Scientist: The site on this target, a pentatricopeptide repeat-containing protein from Malvaceae, features a phenylalanine near the end of a helix, its ring within reach of a binder. The starting design is a three-helix minibinder of 64 residues.

Target: MKKIMTISPPPLPFLGNSSLLFSLCQLLRMRICFLSRYSTSAVVVDDKITQKGIIKCMRLENLIKARSKSGSLNLQVAVCLFDSVIQMRPLPSICAFNHLIGAVSKMKHYSIVVSMCKHIMGCKEIQLDIFTMNSWLNGLCNSKQVDLGFSVLTMIFKLGLQPNAYTMNTLLLGICNESKINEA

Starting binder: SIAEDLEESVDAPKENYSKEQIKEVIKLGKAFLKRLRRIAKKLNSPRLKRLAALISDAIERLEQ

In silico complex, binder last:
């Protein structure tokens, strides 16, 4: 797949003596290819997006947001909800996942935070944001894996996301704590 | 390795960021470097001093 094209770079209608039909086929092919990359089988009943599935996804995302606001996301609930939503098609937005990750991170279960972020990274259907990446970084730094924290920082740059003060402070704290142990 | 990740961290912003975003990354990097040098001196850590040197070089290349 050509890497120049997440920029939407050739205006699809600008093929000159072109066919708009060709440009529309390329746009549709990108959307079909994106969905096909994540649902690779002709047997796609589990991957098929339905109206009932869309409504369920929206209701579950709203439930996650409400429980996050009310503080009723204990560890068991957060893990159970994560396991459920990561298997849904369509997937909920990254916002739903970030609520679950945030709850687990607040409870300081950092190994679970790292595991959740790994699963989300492996799911190409989800567009990551800086909150997800910062949560992953925080989990790694608190798990004594600061070297992998630099890999996450590189990934932030490669995804075109903007690091912020939290990103850098988290990394710095991880370095400091690991160095105190190593310099003892 | 950290050195390899830092090299990629210089290249990716130049491809993916506006001029203003690069300035903000440099600002964050310089603030980070200042704090890291202070910690390295306090802990008398050759390892952190070497890390600070790598990050300083990465920031300079990003400024170019």
């Amino acid at each position: 797949m050509k890497k120049i094209m997440t920029i939407s770079p050739p205006p699809l209608p600008f093929l000159g003596n072109s066919s708009l039909l060709f440009s529309l086929c390329q746009l549709l092919r990108m959307r079909i290819c994106f969905l096909s990359r994540y649902s690779t089988s002709a047997v796609v009943v589990d991957d098929k997006i339905t109206q009932k599935g869309i409504i369920k996804c929206m209701r579950l995302e709203n439930l996650i947001k409400a429980r996050s606001k009310s503080g009723s996301l204990n560890l068991q609930v957060a893990v159970c909800l994560f396991d459920s939503v990561i298997q849904m098609r369509p997937l909920p937005s990254i916002c739903a996942f970030n609520h679950l990750i945030g709850a687990v991170s607040k409870m300081k279960h950092y190994s679970i935070v790292v595991s959740m972020c790994k699963h989300i990274m492996g799911c190409k259907e989800i567009q990551l944001d800086i909150f997800t990446m910062n949560s992953w970084l925080n989990g790694l730094c608190n798990s004594k894996q600061v070297d992998l924290g630099f890999s996450v920082l590189t990934m932030i740059f490669k995804l075109g996301l903007q690091p912020n003060a939290y990103t850098m402070n988290t990394l710095l704290l991880g370095i400091c704590n690991e160095s105190k142990i190593n310099e003892a | 390795s950290i050195a390899e990740d830092l090299e990629e961290s210089v290249d990716a912003p130049k491809e993916n960021y506006s001029k203003e975003q690069i300035k903000e990354v440099i600002k964050l990097g310089k603030a980070f470097l200042k704090r890291l040098r202070r910690i390295a001196k306090k802990l008398n850590s050759p390892r952190l001093k070497r890390l600070a040197a790598l990050i300083s070089d990465a920031i300079e290349r990003l400024e170019q």

How do they fit together?

Colleague: The binder's first helix runs along the target's Phe150, Thr154 and that phenylalanine, Phe157. Its second helix covers a hydrophobic patch around the target's Leu172. All structures here are computed, and the effect of each change is inferred from them, not measured.

Scientist: What does E24Q+S45R do?

Colleague: Predicted binding is greatly reduced, so the parent sequence, our best so far, stays. The binder's Glu24, in helix 2, only grazes the target's Gln162, while its loop residue Ser45 hydrogen-bonds to Glu183. Arginine might seem a good partner for glutamate, but the variant has no reliable placement, and neither change can be singled out.

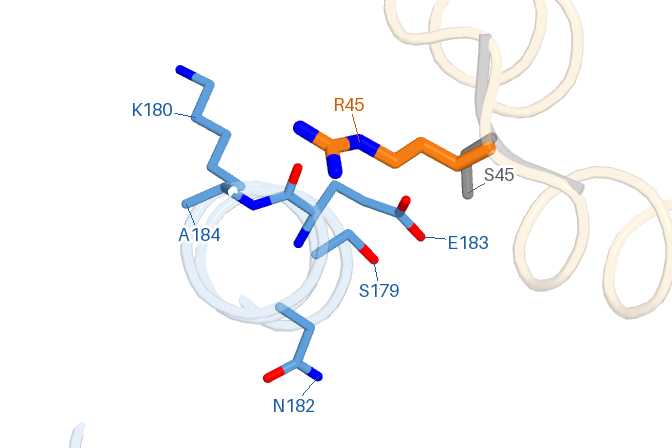
S45R overlaid on the earlier pose near Ser179, Lys180 and Glu183, with the old side chain gray, the new one orange and target residues blue. Dashes in these pictures mark polar contacts in a single prediction; the text follows the consensus of the predictions, so the two can differ.

Scientist: And S9A+R35K?

Colleague: That ranks better and becomes the parent sequence. In binder helix 1, Ala9 trades serine's hydrogen bond to Thr154 for nonpolar contact and still touches Phe157. In helix 2, Lys35 stays against Leu172 without arginine's hydrogen bond to Asn169. A methyl group may suit the surface beside Phe157, though either change could be responsible.

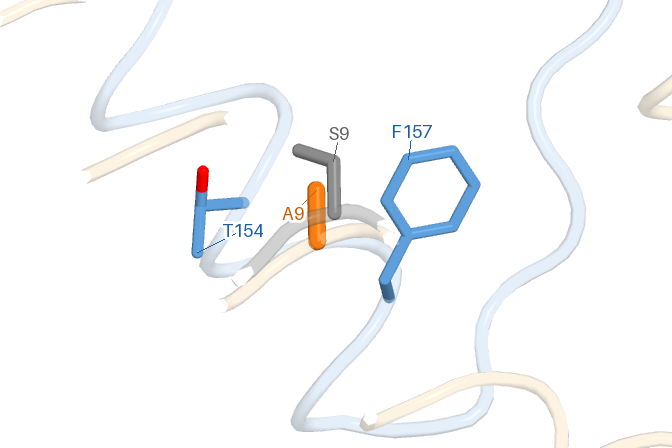
S9A with the target's Thr154 and Phe157.

Scientist: What about K35L+L51M?

Colleague: Predicted affinity falls sharply, and both are dropped. In the parent sequence, Lys35 lies on the target's Leu172, and Leu51, in helix 3, meets Phe150 and Ile175. Both replacements are hydrophobic, yet no dependable complex emerges to show which is at fault.

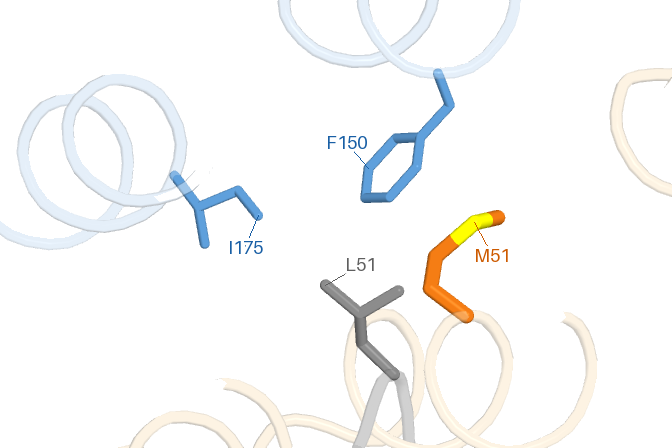
L51M with the target's Phe150 and Ile175.

Scientist: How does Y17F+V25F fare?

Colleague: Predicted binding is essentially unchanged, so the parent sequence stands. Without its hydroxyl, binder loop residue 17 loses the hydrogen bond to the target's Leu161 backbone and the contact with Pro163, but the ring stays against Phe157, Gly160 and Leu161. Phe25, in helix 2, keeps valine's partners and adds Gln162, while the binder's Leu28 leaves Ala165. Gains and losses may cancel.

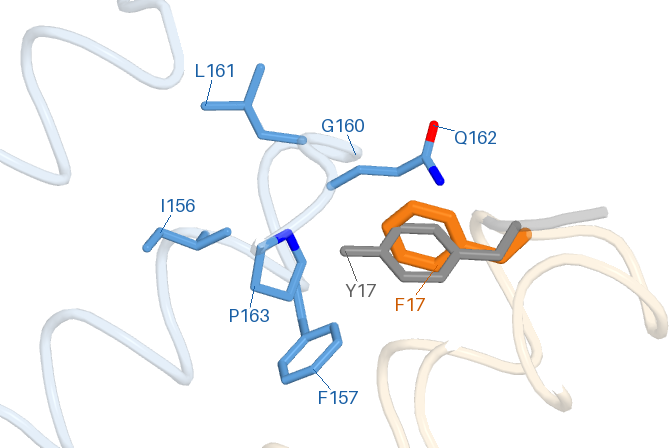
Y17F with the target's Phe157, Gly160, Leu161 and Pro163.

Scientist: What happens with A9H?

Colleague: It is expected to be a much weaker binder and is set aside. Ala9 sits against the target's Thr154 and Phe157, and with histidine there the binder finds no convincing position. The ring probably needs more room than the facing helices leave.

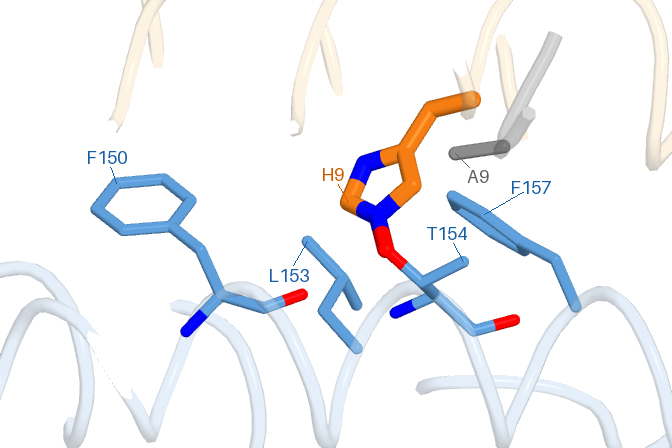
A9H with the target's Phe150, Leu153, Thr154 and Phe157.

Scientist: And I2W+E8D, both in helix 1?

Colleague: The pair ranks worse and isn't kept. Ile2 touches the target's Asp147 and Phe150, whereas tryptophan holds only Phe150. Aspartate, shorter than glutamate, loses the salt bridge to Lys158. The binder's Asn16 also loses its hydrogen bond to the Phe157 backbone, although Glu24 gains contact with Gln162.

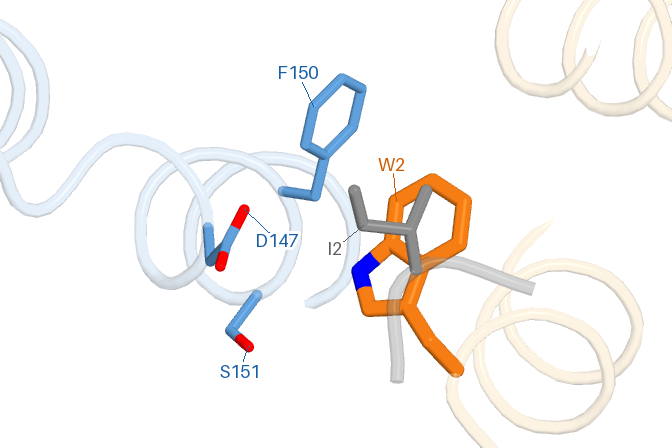
I2W with the target's Asp147, Phe150 and Ser151.

Scientist: What comes of A9D+N16H?

Colleague: It is predicted to weaken binding severely, with no trustworthy complex, so neither change stays. Aspartate would put a charge against the target's Phe157, which is probably costly. Histidine, meanwhile, replaces the binder's Asn16, whose amide hydrogen-bonds to the backbone of Phe157 and Lys158. Either could do the damage.

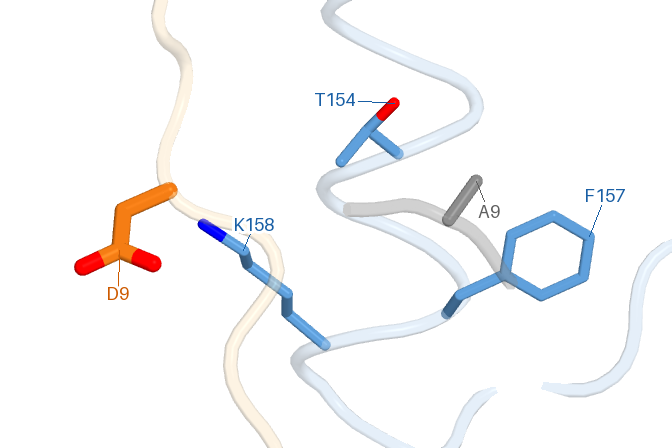
A9D overlaid on the earlier pose, with the target's Thr154, Phe157 and Lys158.

Scientist: How about F32V?

Colleague: Predicted affinity drops steeply, and phenylalanine is retained. From binder helix 2, Phe32 spans the target's Met168, Leu171, Leu172 and Ile175. Valine is hydrophobic too, but presumably too short to fill that patch, and the binder no longer settles into a clear position.

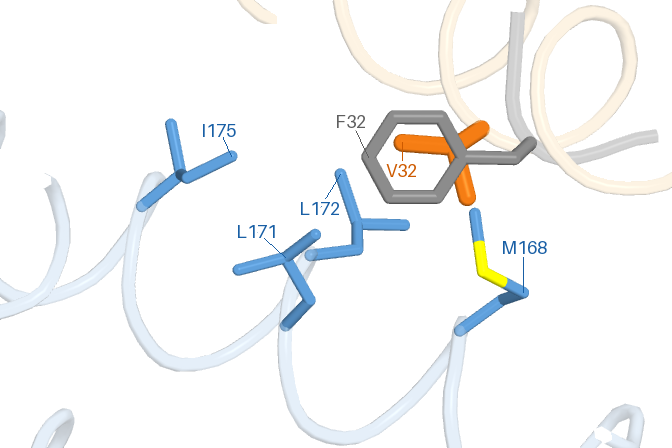
F32V with the target's Met168, Leu171, Leu172 and Ile175.

Scientist: And K35I?

Colleague: It ranks far worse, so lysine stays. Isoleucine still touches the target's Leu172, but the binder's Phe32 loses Leu171 and its Ile39 loses Leu172. A branched side chain may disturb its neighbours where a slender, flexible one fits. That would also be consistent with the earlier leucine variant.

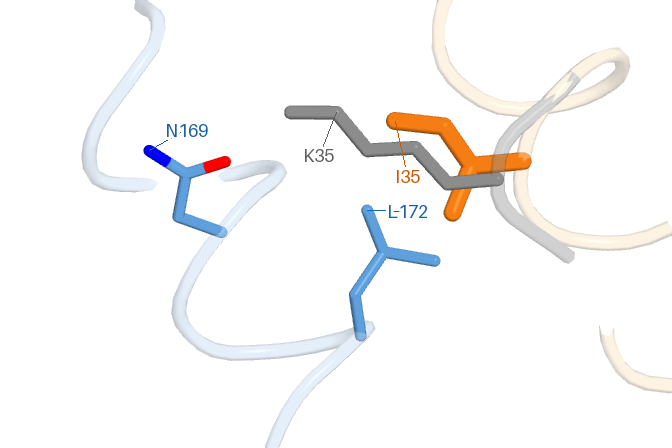
K35I with the target's Asn169 and Leu172.

Scientist: What does L43R+A53Q give?

Colleague: Predicted binding is improved, and both enter the parent sequence. Leu43, late in binder helix 2, only brushes the target's Ser179. Arginine reaches the Cys176 backbone and hydrogen-bonds there, despite the like charge of Lys180 nearby. The binder's Gln21 and Leu28 lose contact with Gln162 and Ala165, respectively. Residue 53, in helix 3, has no lasting target contact either way, so arginine is the likelier contributor, but this step doesn't isolate it.

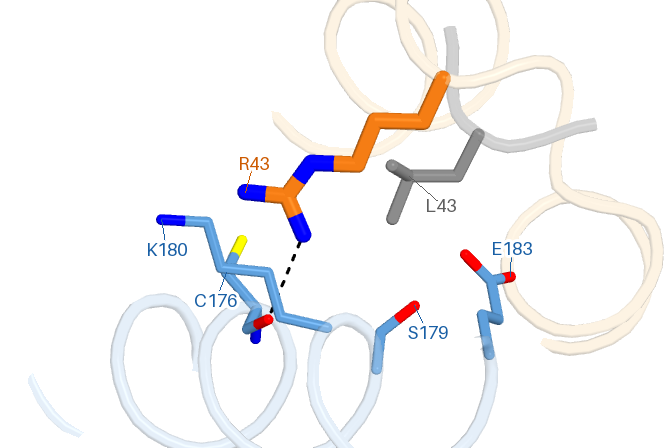
L43R with the target's Cys176, Ser179, Lys180 and Glu183.

Scientist: What about D5A+L28A?

Colleague: That is expected to be a far weaker binder and is discarded. Asp5, in helix 1, rests on the target's Phe150 and hydrogen-bonds to Ser151. Leu28, in helix 2, covers Pro163 and Asn164. Alanines would thin both the polar and the nonpolar contacts, and no reliable arrangement remains.

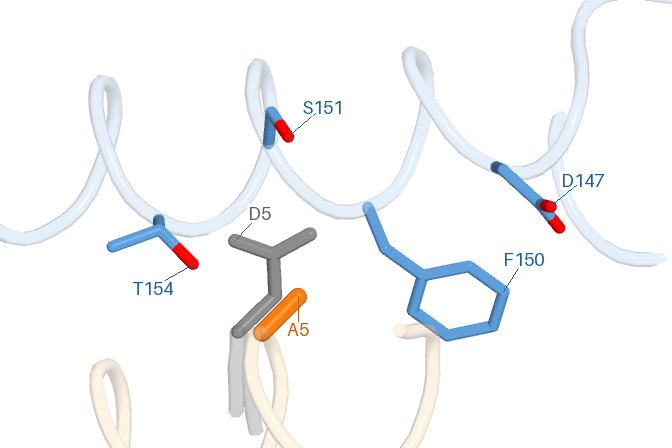
D5A overlaid on the earlier pose, with the target's Asp147, Phe150, Ser151 and Thr154.

Scientist: And Y17L?

Colleague: Predicted binding is heavily reduced, with no clear placement, so tyrosine remains. Tyr17 lies across the target's Phe157 and the loop from Gly160 to Gln162, bonding to the Leu161 backbone. The earlier phenylalanine variant kept the flat ring. Leucine offers neither ring nor hydrogen bond, which may be too much to lose.

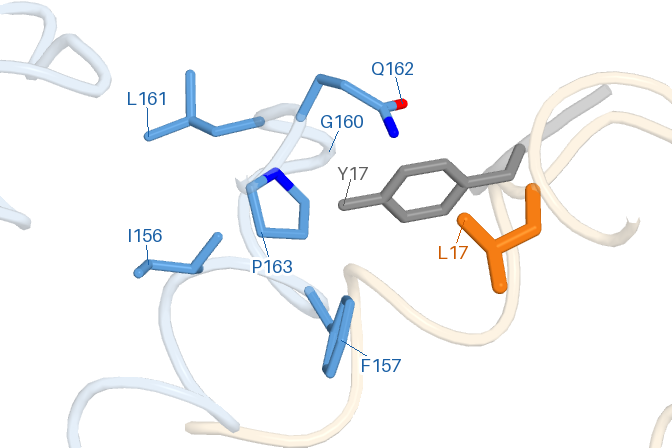
Y17L overlaid on the earlier pose, with the target's Phe157, Gly160, Leu161 and Gln162.

Scientist: How does E24H+S45T compare?

Colleague: It ranks much worse and isn't carried forward. His24 makes fuller contact with the target's Gln162, but Thr45 loses serine's hydrogen bond to Glu183 and merely skims Ser179. A hydrogen bond that the parent sequence makes from Lys35 to Asn169 goes too. Both steps altering Ser45 also alter Glu24, so their roles stay entangled.

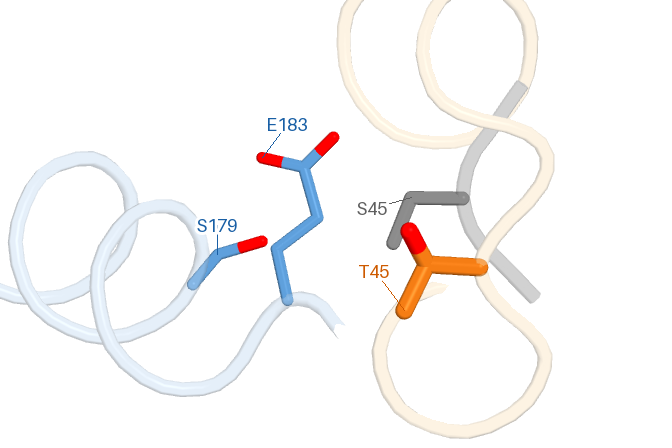
S45T with the target's Ser179 and Glu183.

Scientist: What follows from E8G+L28S?

Colleague: A large fall in predicted affinity, so the parent sequence holds. Glycine removes the salt bridge to the target's Lys158 and tends to destabilize helices. Serine puts a small polar group where leucine covers Pro163 and Asn164. With no credible complex, these remain possible explanations only.

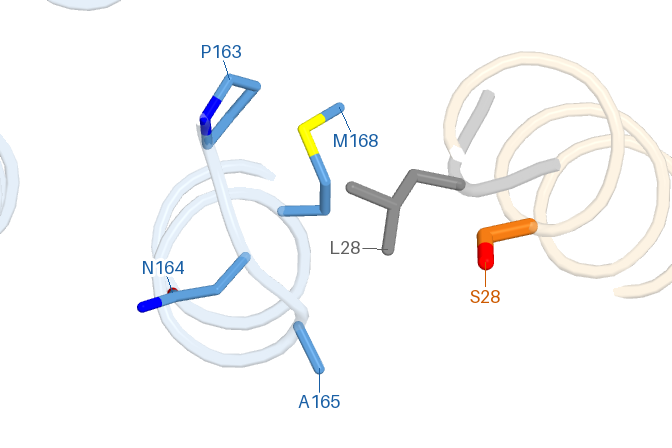
L28S overlaid on the earlier pose, with the target's Pro163, Asn164, Ala165 and Met168.

Scientist: And P13A?

Colleague: It is predicted to strengthen binding and joins the parent sequence. Proline and alanine both touch the target's Phe157, so the contacts don't explain the gain. Residue 13 is within binder helix 1, where alanine restores the backbone NH that proline lacks, perhaps steadying the helix.

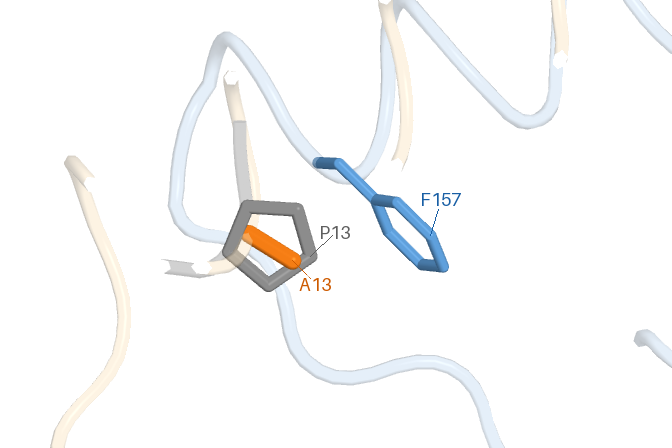
P13A with the target's Phe157.

Scientist: What about Y17K+L28A?

Colleague: Predicted binding is reduced, and neither is kept. Lys17 still touches the target's Phe157 and hydrogen-bonds to the Leu161 backbone, adding a bond to Gln162, but it loses the ring's snug contact with Gly160 and Leu161. Ala28 no longer reaches Pro163 or Asn164, and the binder's Arg43 leaves Glu183. Lysine's polar tip may partly make up for the missing ring.

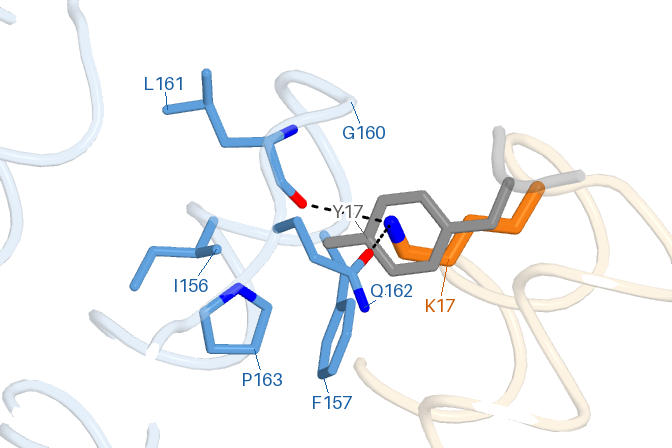
Y17K with the target's Phe157, Gly160, Leu161 and Gln162.

Scientist: How does I2F turn out?

Colleague: It ranks far worse, so isoleucine stays. Like tryptophan earlier, phenylalanine keeps the target's Phe150 but loses Asp147. Here the binder's Asp5 also loses its hydrogen bonds to Ser151 and Thr154, suggesting that the ring displaces the start of helix 1.

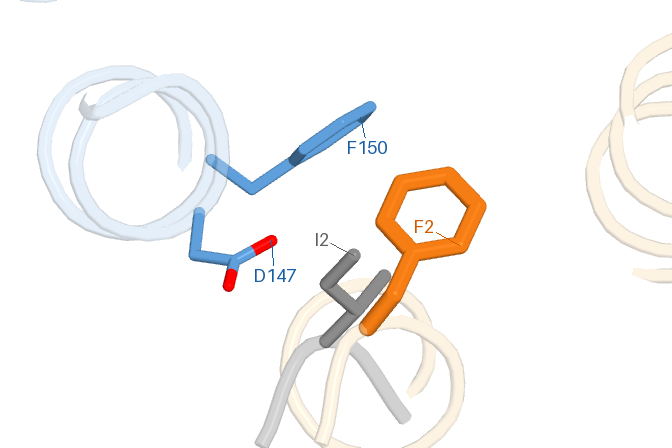
I2F with the target's Asp147 and Phe150.

Scientist: And E8L?

Colleague: Predicted affinity is about level, and the parent sequence is kept. Leucine gives up the salt bridge to the target's Lys158 and only grazes Thr154, while the binder's Arg43 loses contact with Glu183. The bridge therefore looks dispensable. The aspartate and glycine variants may have suffered from their accompanying changes, or because those residues favor helices less.

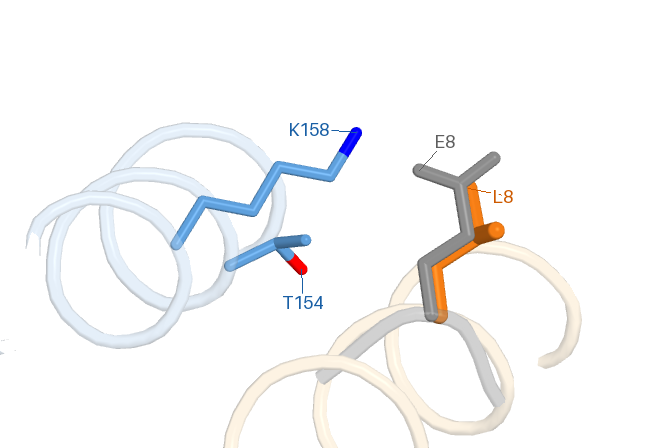
E8L with the target's Thr154 and Lys158.

Scientist: Which design is best overall?

Colleague: The one carrying S9A+P13A+R35K+L43R+A53Q. It ranks far better than the start, with a confidently predicted interface.

Final binder: SIAEDLEEAVDAAKENYSKEQIKEVIKLGKAFLKKLRRIAKKRNSPRLKRLAQLISDAIERLEQ

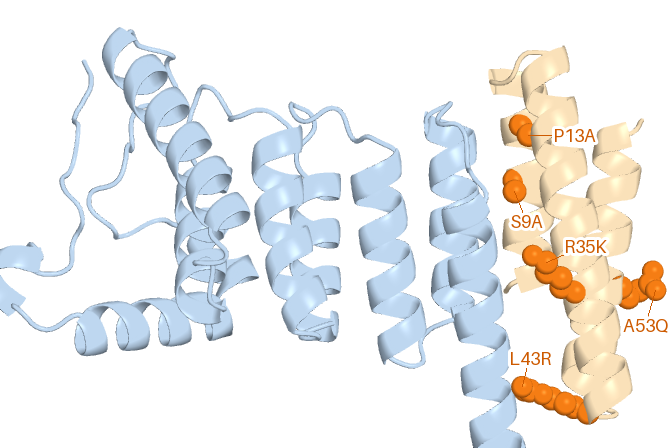
The whole final complex, with the target pale blue, the binder pale orange and side chains that differ from the start as orange spheres.

Scientist: So what does this target want from a binder?

Colleague: Around the target's Phe157, the predictions favor alanines at binder positions 9 and 13, and an aromatic ring at 17 against the adjoining loop. The patch of Met168, Leu171, Leu172 and Ile175 calls for a large hydrophobic residue like Phe32, with flexible Lys35 alongside. Near Phe150, isoleucine is preferred at position 2.

With less certainty, because they were changed only in pairs, the predictions favor Asp5 at the target's Ser151, Asn16 at the Phe157 backbone, Leu28 over Pro163, Arg43 at Cys176, Ser45 near Glu183 and Leu51 against Phe150 and Ile175. They argue against aromatics at 2, bulk or probably charge at 9, proline at 13, leucine at 17, a small side chain at 32 and branched hydrophobics at 35.